# Nanobody substitutions against an NTF2 family protein from Rhabdothermincola

The target was a nuclear transport factor 2 (NTF2) family protein from Rhabdothermincola.

Target sequence: MSGPDALARRAAQRYVDAVNDADGERLLALFDEHATLLHPTGRYEGHASIRRFYEEIVFAGRARLRPGRLVAEDRTAMLEFFATSPLADADAAPLRTLDVFTVDGNGAITELVVYYL

Starting nanobody, numbered sequentially along the chain: QVQLQESGGGLVQTGGSLRLSCKASGRTLSLIFMAWSRQAPGKQREFVASISMIFGITYYSGSVKGRFTVSRDNAKETVYLQMNDLKPEDSAVYYCAATTGIDGYENVEDYDYWGRGTQVTVSS

Co-folded model of the target and the binder:
């Protein structure tokens, strides 16, 4: 097991799995209680706000994340996603994002920043 | 923060088609939903169709389902309403609306941003 970059890498990988499984409880367990999601649509602070975003938008949209490049150093992981929905029109472009995960010493996500490409 | 401008309205015969466009400008990446509403003279404004901006998921009122299609061009930040098999009952001012609210699937009339509207008139 490597050091803090392994914690950040694992958090990013577990995030993808939890979203693709539509497992809201497992997803929230990855976040620190006071974590912040910085998304182009807004700032979502704490478990209640983050839960609502994922349930109302991501899970309701039946999002499917296809991960791309993953780079981790120290307590930061940067992961590319290509997100789609089977509910979208067939010609809807995949949403391409860069997600930046910051974890604490226990590997809990304290901040997730999402950039659209 | 966001400005909306509709276009594409006009006069069309029953059974015809029109395509409306709504161009969004400003801080458009913050938008979660965009939608179309319409208002006929003397009537309340009513929901027509909406689209989620993150995944492009569409919702329709029962009166237009199967005849109208909402879509989005993310590159231009434009939402379209393709209206087919038009009926005189579809005559109204059509408004584009948008929101940053997560709960915007059904409460379009509470959306944050509204365009000026474009007239659609369907003749017999």
């Amino acid at each position: 097991m490597s050091g803090p970059d392994a914690l950040a890498r694992r958090a990013a990988q577990r995030y993808v799995d939890a979203v693709n499984d539509a497992d809201g409880e497992r997803l929230l367990a990855l976040f620190d209680e006071h974590a912040t999601l910085l998304h182009p649509t807004g700032r979502y602070e704490g478990h209640a706000s983050i839960r609502r975003f994922y349930e109302e938008i991501v899970f309701a949209g039946r999002a499917r994340l296809r991960p791309g490049r993953l780079v981790a150093e120290d307590r930061t992981a940067m992961l590319e996603f290509f997100a789609t929905s089977p509910l979208a029109d067939a010609d809807a472009a995949p949403l391409r994002t860069l997600d930046v995960f910051t974890v604490d010493g226990n590997g809990a996500i304290t901040e997730l920043v999402v950039y659209y490409l | 923060q966001v400005q909306l401008q509709e276009s594409g309205g006009g006069l069309v015969q029953t059974g015809g088609s029109l395509r409306l466009s709504c161009k969004a400008s400003g801080r458009t990446l913050s938008l979660i939903f965009m939608a179309w509403s319409r208002q006929a003279p003397g009537k309340q404004r009513e929901f027509v169709a909406s689209i989620s901006m993150i995944f492009g998921i569409t919702y329709y009122s029962g009166s237009v389902k199967g005849r109208f299609t909402v879509s989005r061009d993310n590159a231009k930040e434009t939402v379209y309403l393709q209206m087919n098999d038009l009926k005189p009952e579809d005559s109204a001012v059509y408004y584009c609306a948008a929101t940053t609210g997560i709960d915007g699937y059904e409460n379009v009339e509470d959306y944050d941003y509204w365009g000026r509207g474009t007239q659609v008139t369907v003749s017999s």

All structures and binding outcomes here were predicted computationally, not measured.

## Round 1: F55->Y + I102->S

In the starting design, the first reference, CDR2 residue F55 lay against the target's I57, A63, A83 and S85. CDR3 residue I102 sat against target Y44, F53, E56 and I57. Predicted affinity fell when both were replaced, and the variant had no reliable pose. Each substitution put a hydroxyl into largely nonpolar surroundings, a plausible cost in either place.

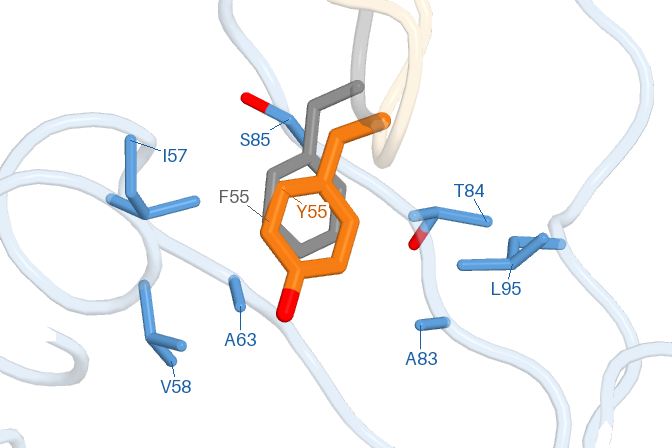
F55->Y near target I57, A63, A83 and S85, with the old side chain gray, the new one orange and target residues blue. These views use one predicted model apiece and draw its polar contacts as dashes; a bond that most other predictions lack is treated as absent in the text.

## Round 2: F33->L + I102->V

F33, in CDR1, rested on target I57, and I102 occupied the patch around target F53. The pair was predicted to weaken binding, and the binder's placement became uncertain. Both replacements were hydrophobic but smaller, so they may have left space unfilled.

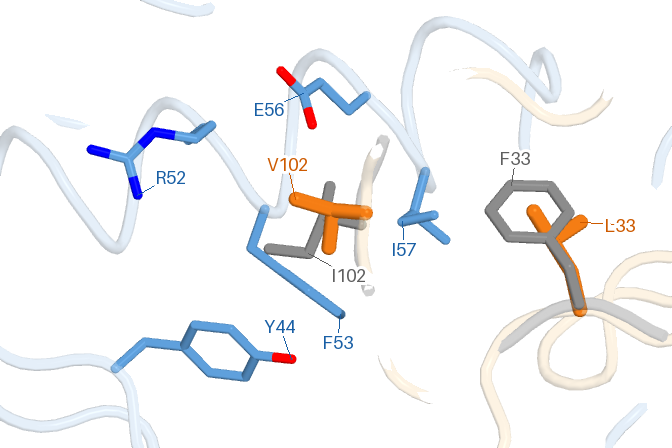
I102->V and F33->L with target Y44, R52, F53, E56 and I57.

## Round 3: S30->F + G56->D

S30 in CDR1 only grazed target P40 and T41, as G56 in CDR2 did target A88 and D89. Predicted binding was much weaker, with no dependable pose. An aspartate could have been repelled by target D89, or the phenylalanine may have lacked room.

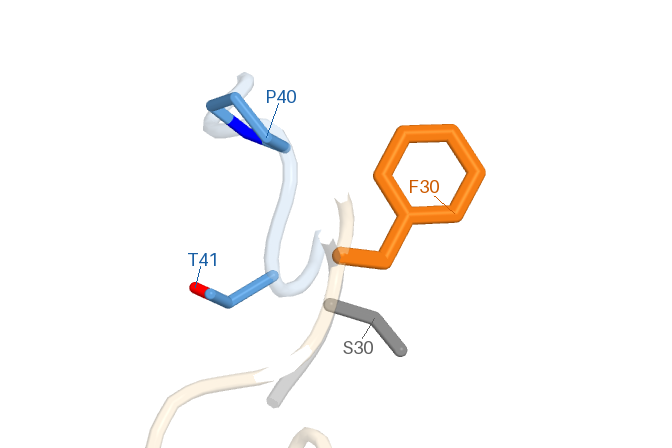
S30->F beside target P40 and T41.

## Round 4: L29->P + F33->Q

These CDR1 substitutions replaced L29, which leaned on target Y116, and F33, which met target I57. They were computed to be unfavorable, and no clear binding mode emerged. Proline may have distorted the loop, while glutamine exchanged an aromatic surface for a flexible polar one.

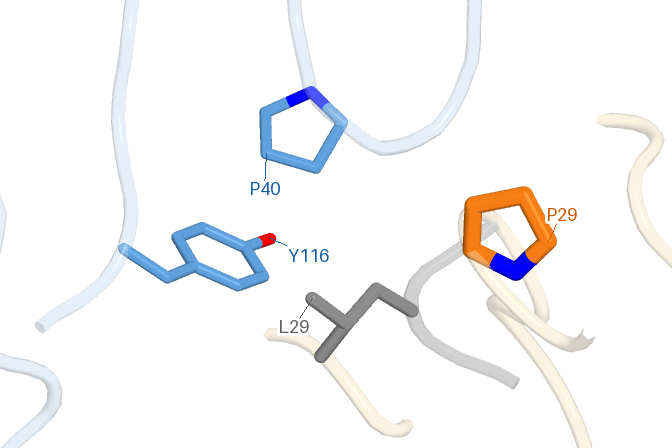
L29->P near target P40 and Y116, with the variant superimposed on the reference pose.

## Round 5: F33->D + F55->Y

Both phenylalanines contacted target I57, and F55 also reached target A63, A83 and S85. Replacing them was predicted to be deleterious and left the pose unresolved. A carboxylate is a poor partner for isoleucine and might also have been repelled by target E56. The tyrosine's share could not be separated out.

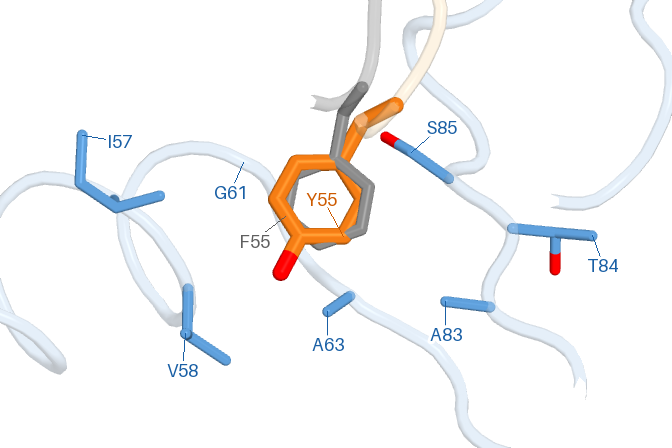
F55->Y among target I57, V58, A63, A83 and S85.

## Round 6: T58->Y + I102->L

T58 in CDR2 had no consistent contact with the target, whereas I102 touched target Y44, F53, E56 and I57. Predicted affinity rose sharply, and this variant became the reference.

Y58 lay against target D89. L102 kept target F53, E56 and I57, traded Y44 for R52, and formed a backbone hydrogen bond to that arginine. Elsewhere, G56 gained a backbone-to-backbone hydrogen bond with target D89 and S30 settled onto target T41, while binder I57 lost target G61.

The tyrosine may have steadied CDR2 against the target loop, and leucine, branching farther from the backbone than isoleucine, may have fitted the helical surface better. Neither was tested alone.

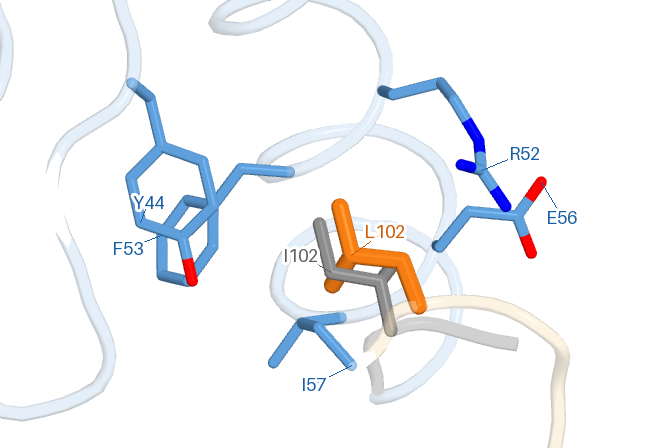
I102->L with target Y44, R52, F53, E56 and I57.

## Round 7: G56->I + I57->F

G56 now bonded through its backbone to target D89, and the neighboring binder I57 rested on target L87. The double substitution was predicted to weaken binding greatly, and the complex could not be modelled with confidence. Enlarging two adjacent residues may have crowded the place where CDR2 met the target loop.

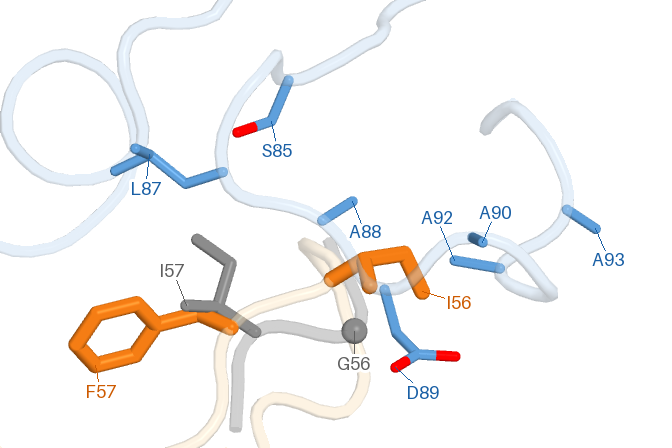
I57->F and G56->I near target L87, A88, D89 and A92, with the variant overlaid on the reference pose.

## Round 8: L31->T + F55->T

L31 in CDR1 merely brushed target T41, while F55 was seated among target I57, A63, A83 and S85. Predicted affinity dropped steeply, and no trustworthy pose remained. Losing the phenyl ring seemed the likelier cause, since threonine could not cover the same surface, though L31 may also have supported its own loop.

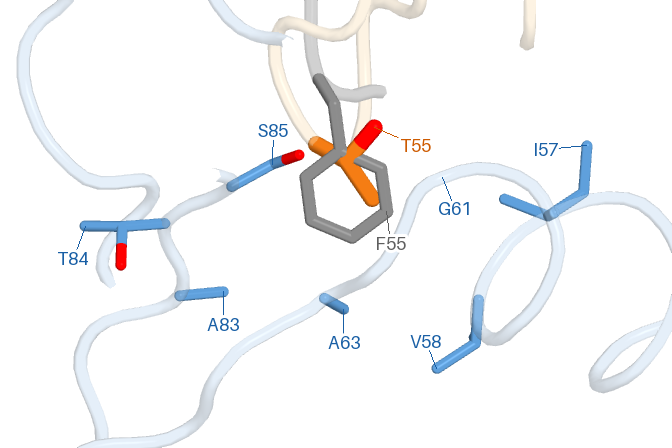
F55->T near target I57, V58, A63, A83 and S85.

## Round 9: L29->W + I32->V

In CDR1, L29 contacted target Y116, and I32 lay on target T41 and I57. The combination was predicted to be beneficial and was carried forward as the reference.

V32 kept both partners despite being smaller. W29 made only glancing contact with target P40, T41 and Y116, and S30 eased away from T41. With no firm new interaction, the contacts did not explain the gain.

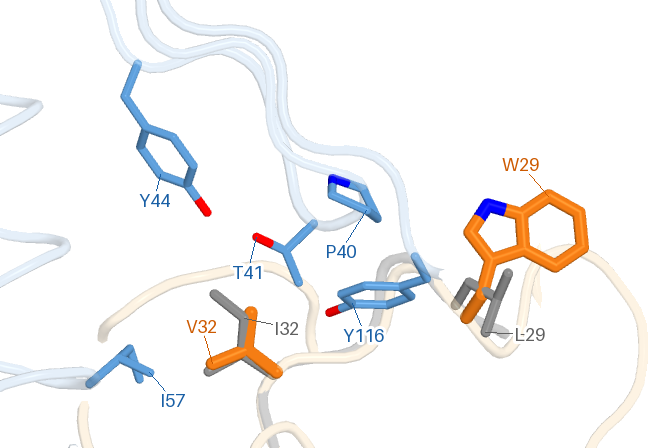
I32->V and L29->W with target P40, T41, I57 and Y116.

## Round 10: S30->Q + L102->S

S30 lightly touched target P40 and T41. L102 covered target R52, F53, E56 and I57, with its backbone bonded to R52. This pair was computed to be strongly unfavorable, leaving the binder without a well-defined position. Serine could in principle keep a backbone bond but could not replace leucine's nonpolar surface. That reading fitted round 1, although both rounds included a second substitution.

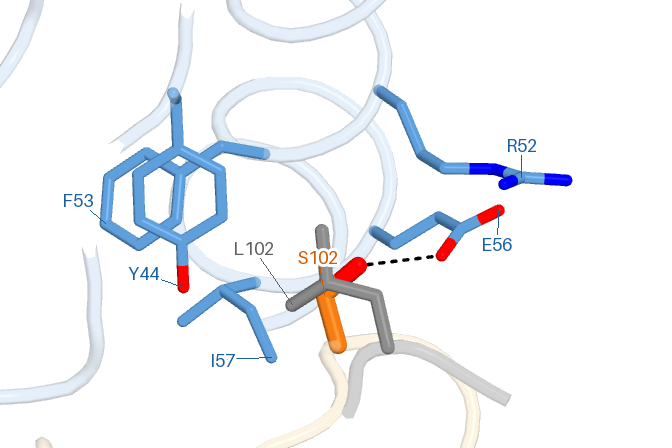
L102->S facing target Y44, R52, F53, E56 and I57.

## Round 11: F33->I + D103->F

By this point F33 only skimmed target I57, while D103 in CDR3 formed a salt bridge with target R52. Predicted binding was far weaker, and the pose was uncertain. Phenylalanine removed the charge that paired with the arginine, a likely cost. Losing the ring at position 33 may have added to it.

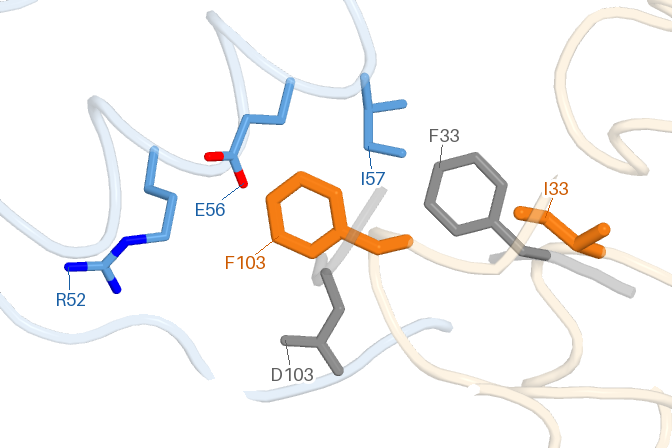
D103->F and F33->I near target R52, E56 and I57.

## Round 12: V32->Y + G56->Q

V32 sat against target T41 and I57, and G56 made the backbone bond to target D89. Together the substitutions were predicted to be highly deleterious, and no convincing arrangement was found. A site that had accepted isoleucine and valine may have been too tight for tyrosine. Glutamine also added bulk at a close backbone approach.

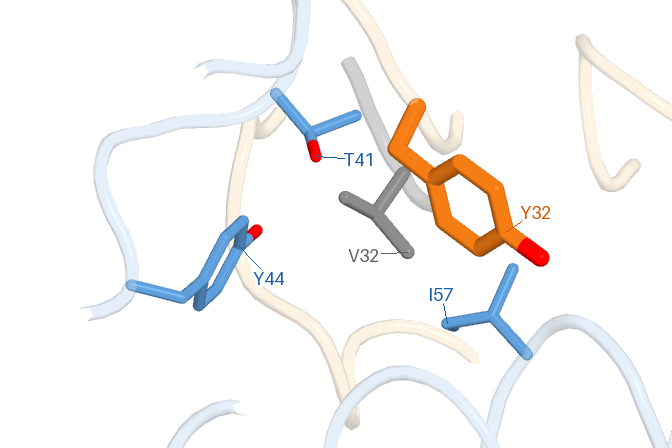
V32->Y beside target T41, Y44 and I57.

## Round 13: F55->Y + L102->R

F55 lay in the site formed by target I57, A63, A83 and S85, and L102 against target R52, F53, E56 and I57. A large fall in predicted affinity followed, without a reliable pose. Arginine would have brought positive charge onto a partly hydrophobic patch next to target R52. F55->Y had now appeared in three unfavorable variants, though never by itself.

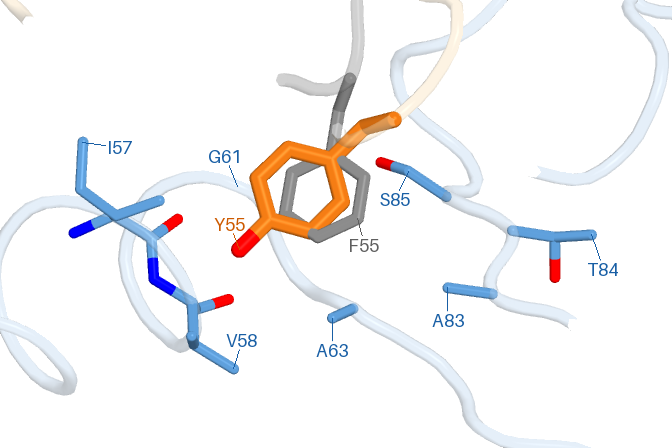
F55->Y with target I57, V58, A63, A83 and S85.

## Round 14: F33->Y + S52->N

F33 had only marginal contact with target I57, and S52 in CDR2 had no lasting target contact. The substitutions were predicted to strengthen binding, making this the new reference.

Y33 lightly touched target E56 and I57, and N52 just reached target I57. Meanwhile, binder I54 lost target F53 and F55 lost target A83, so the contacts offered no clear explanation. Unlike the earlier replacements at position 33, tyrosine kept the aromatic ring, which may have helped preserve the local shape.

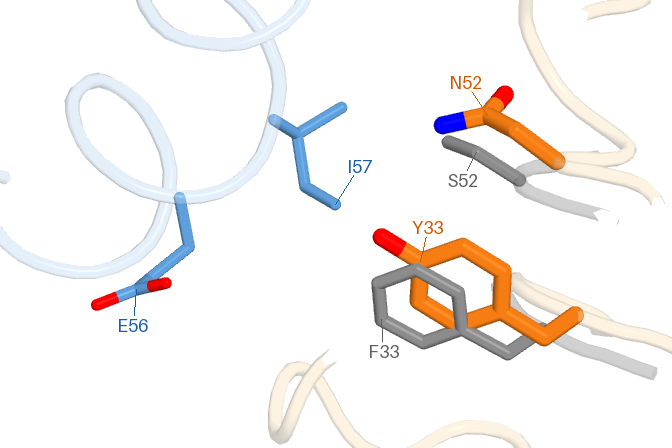
F33->Y and S52->N next to target E56 and I57.

## Round 15: V32->A + G56->I

In this reference, V32 rested on target T41 and G56 still bonded to the backbone of target D89. Predicted affinity fell, so neither substitution was kept.

I56 preserved the backbone bond and added contact with target A92, showing that the modelled bond did not require glycine. However, A32 hardly reached target T41, and binder I54 lost that residue too. Looser packing around T41 was a plausible cause, though a cost from I56 could not be excluded.

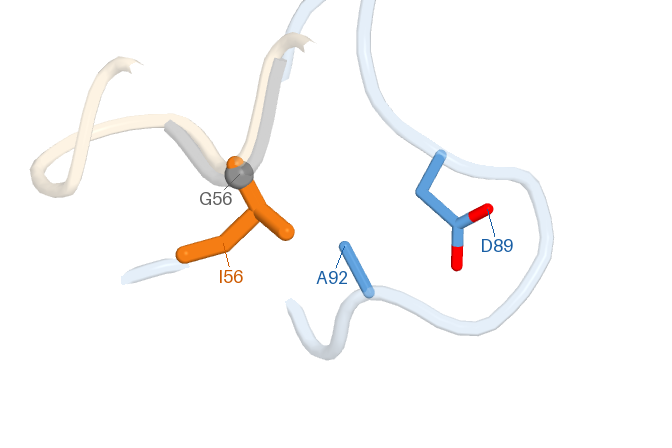
G56->I beside target D89 and A92.

## Round 16: I57->L + D103->E

Binder I57 contacted target L87, and D103 was paired with target R52. These conservative substitutions were computed to be unfavorable.

L57 kept target L87 and added A88, but G56 lost its bond to target D89. E103 made only slight contact with target R52 and no salt bridge. L102 regained a backbone bond to R52 that had lapsed in the reference, which apparently did not compensate. Keeping the charge while lengthening the side chain seemed insufficient, and the CDR2 change may have mattered as well.

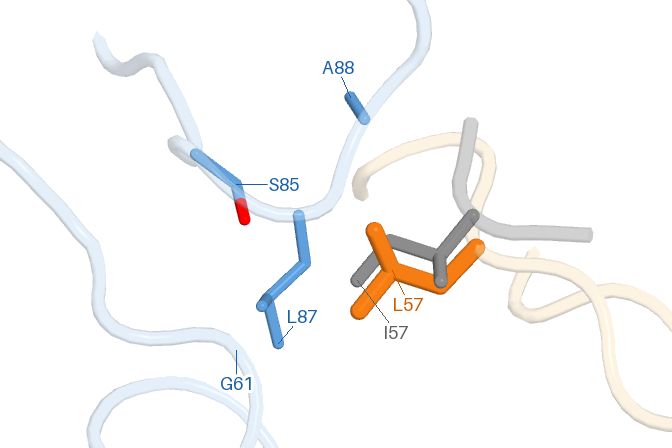
I57->L near target G61, S85, L87 and A88.

## Round 17: L102->F + D103->S

L102 lay on target R52, F53, E56 and I57, next to the salt bridge between D103 and R52. Predicted binding was weaker, and the reference stayed unchanged.

F102 retained all of leucine's partners and added target Y44, while S103 had no persistent target contact. The lost salt bridge probably outweighed any extra packing, consistent with rounds 11 and 16, although the phenylalanine's own effect remained unknown.

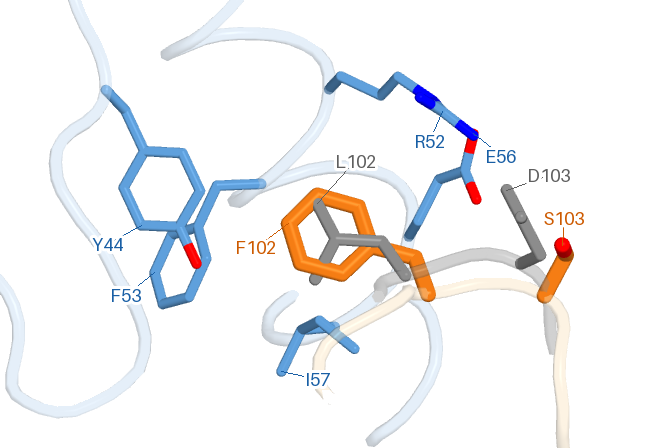
L102->F and D103->S with target Y44, R52, F53, E56 and I57.

## The final design and what the predictions favored

The best design came from round 14 and carried L29->W + I32->V + F33->Y + S52->N + T58->Y + I102->L. Its interface was modelled with confidence, and its predicted binding was far stronger than that of the starting nanobody.

Final sequence: QVQLQESGGGLVQTGGSLRLSCKASGRTWSLVYMAWSRQAPGKQREFVASINMIFGIYYYSGSVKGRFTVSRDNAKETVYLQMNDLKPEDSAVYYCAATTGLDGYENVEDYDYWGRGTQVTVSS

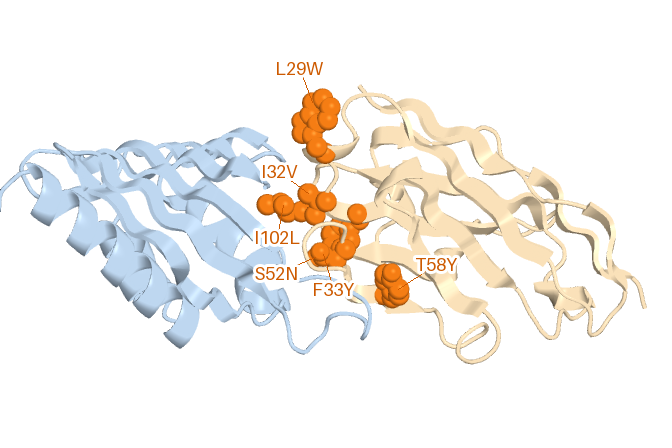
The whole final complex, with the target pale blue, the binder pale orange and side chains that differ from the start as orange spheres.

Substitutions always came in pairs, so preferences at single positions remained inferences. The predictions favored hydrophobic coverage around target I57. Binder I54 bridged target T41 and I57, F55 lay against target I57, V58, A63 and S85, and L102 covered target R52, F53, E56 and I57. Beside that patch, they favored aspartate at 103 for a salt bridge to target R52.

Along the target loop, the preferred arrangement was G56 bonded to the backbone of D89, binder I57 on L87, and Y58 against D89. In CDR1, it was a compact branched residue at 32 on target T41 and an aromatic ring at 33. W29 and N52 came with predicted gains but had no clear interface role.

The predictions argued against polar replacements at 55, small or charged residues at 102, alanine or tyrosine at 32, added bulk at 30 or across 56 and 57, and any substitution that gave up the salt bridge between D103 and target R52.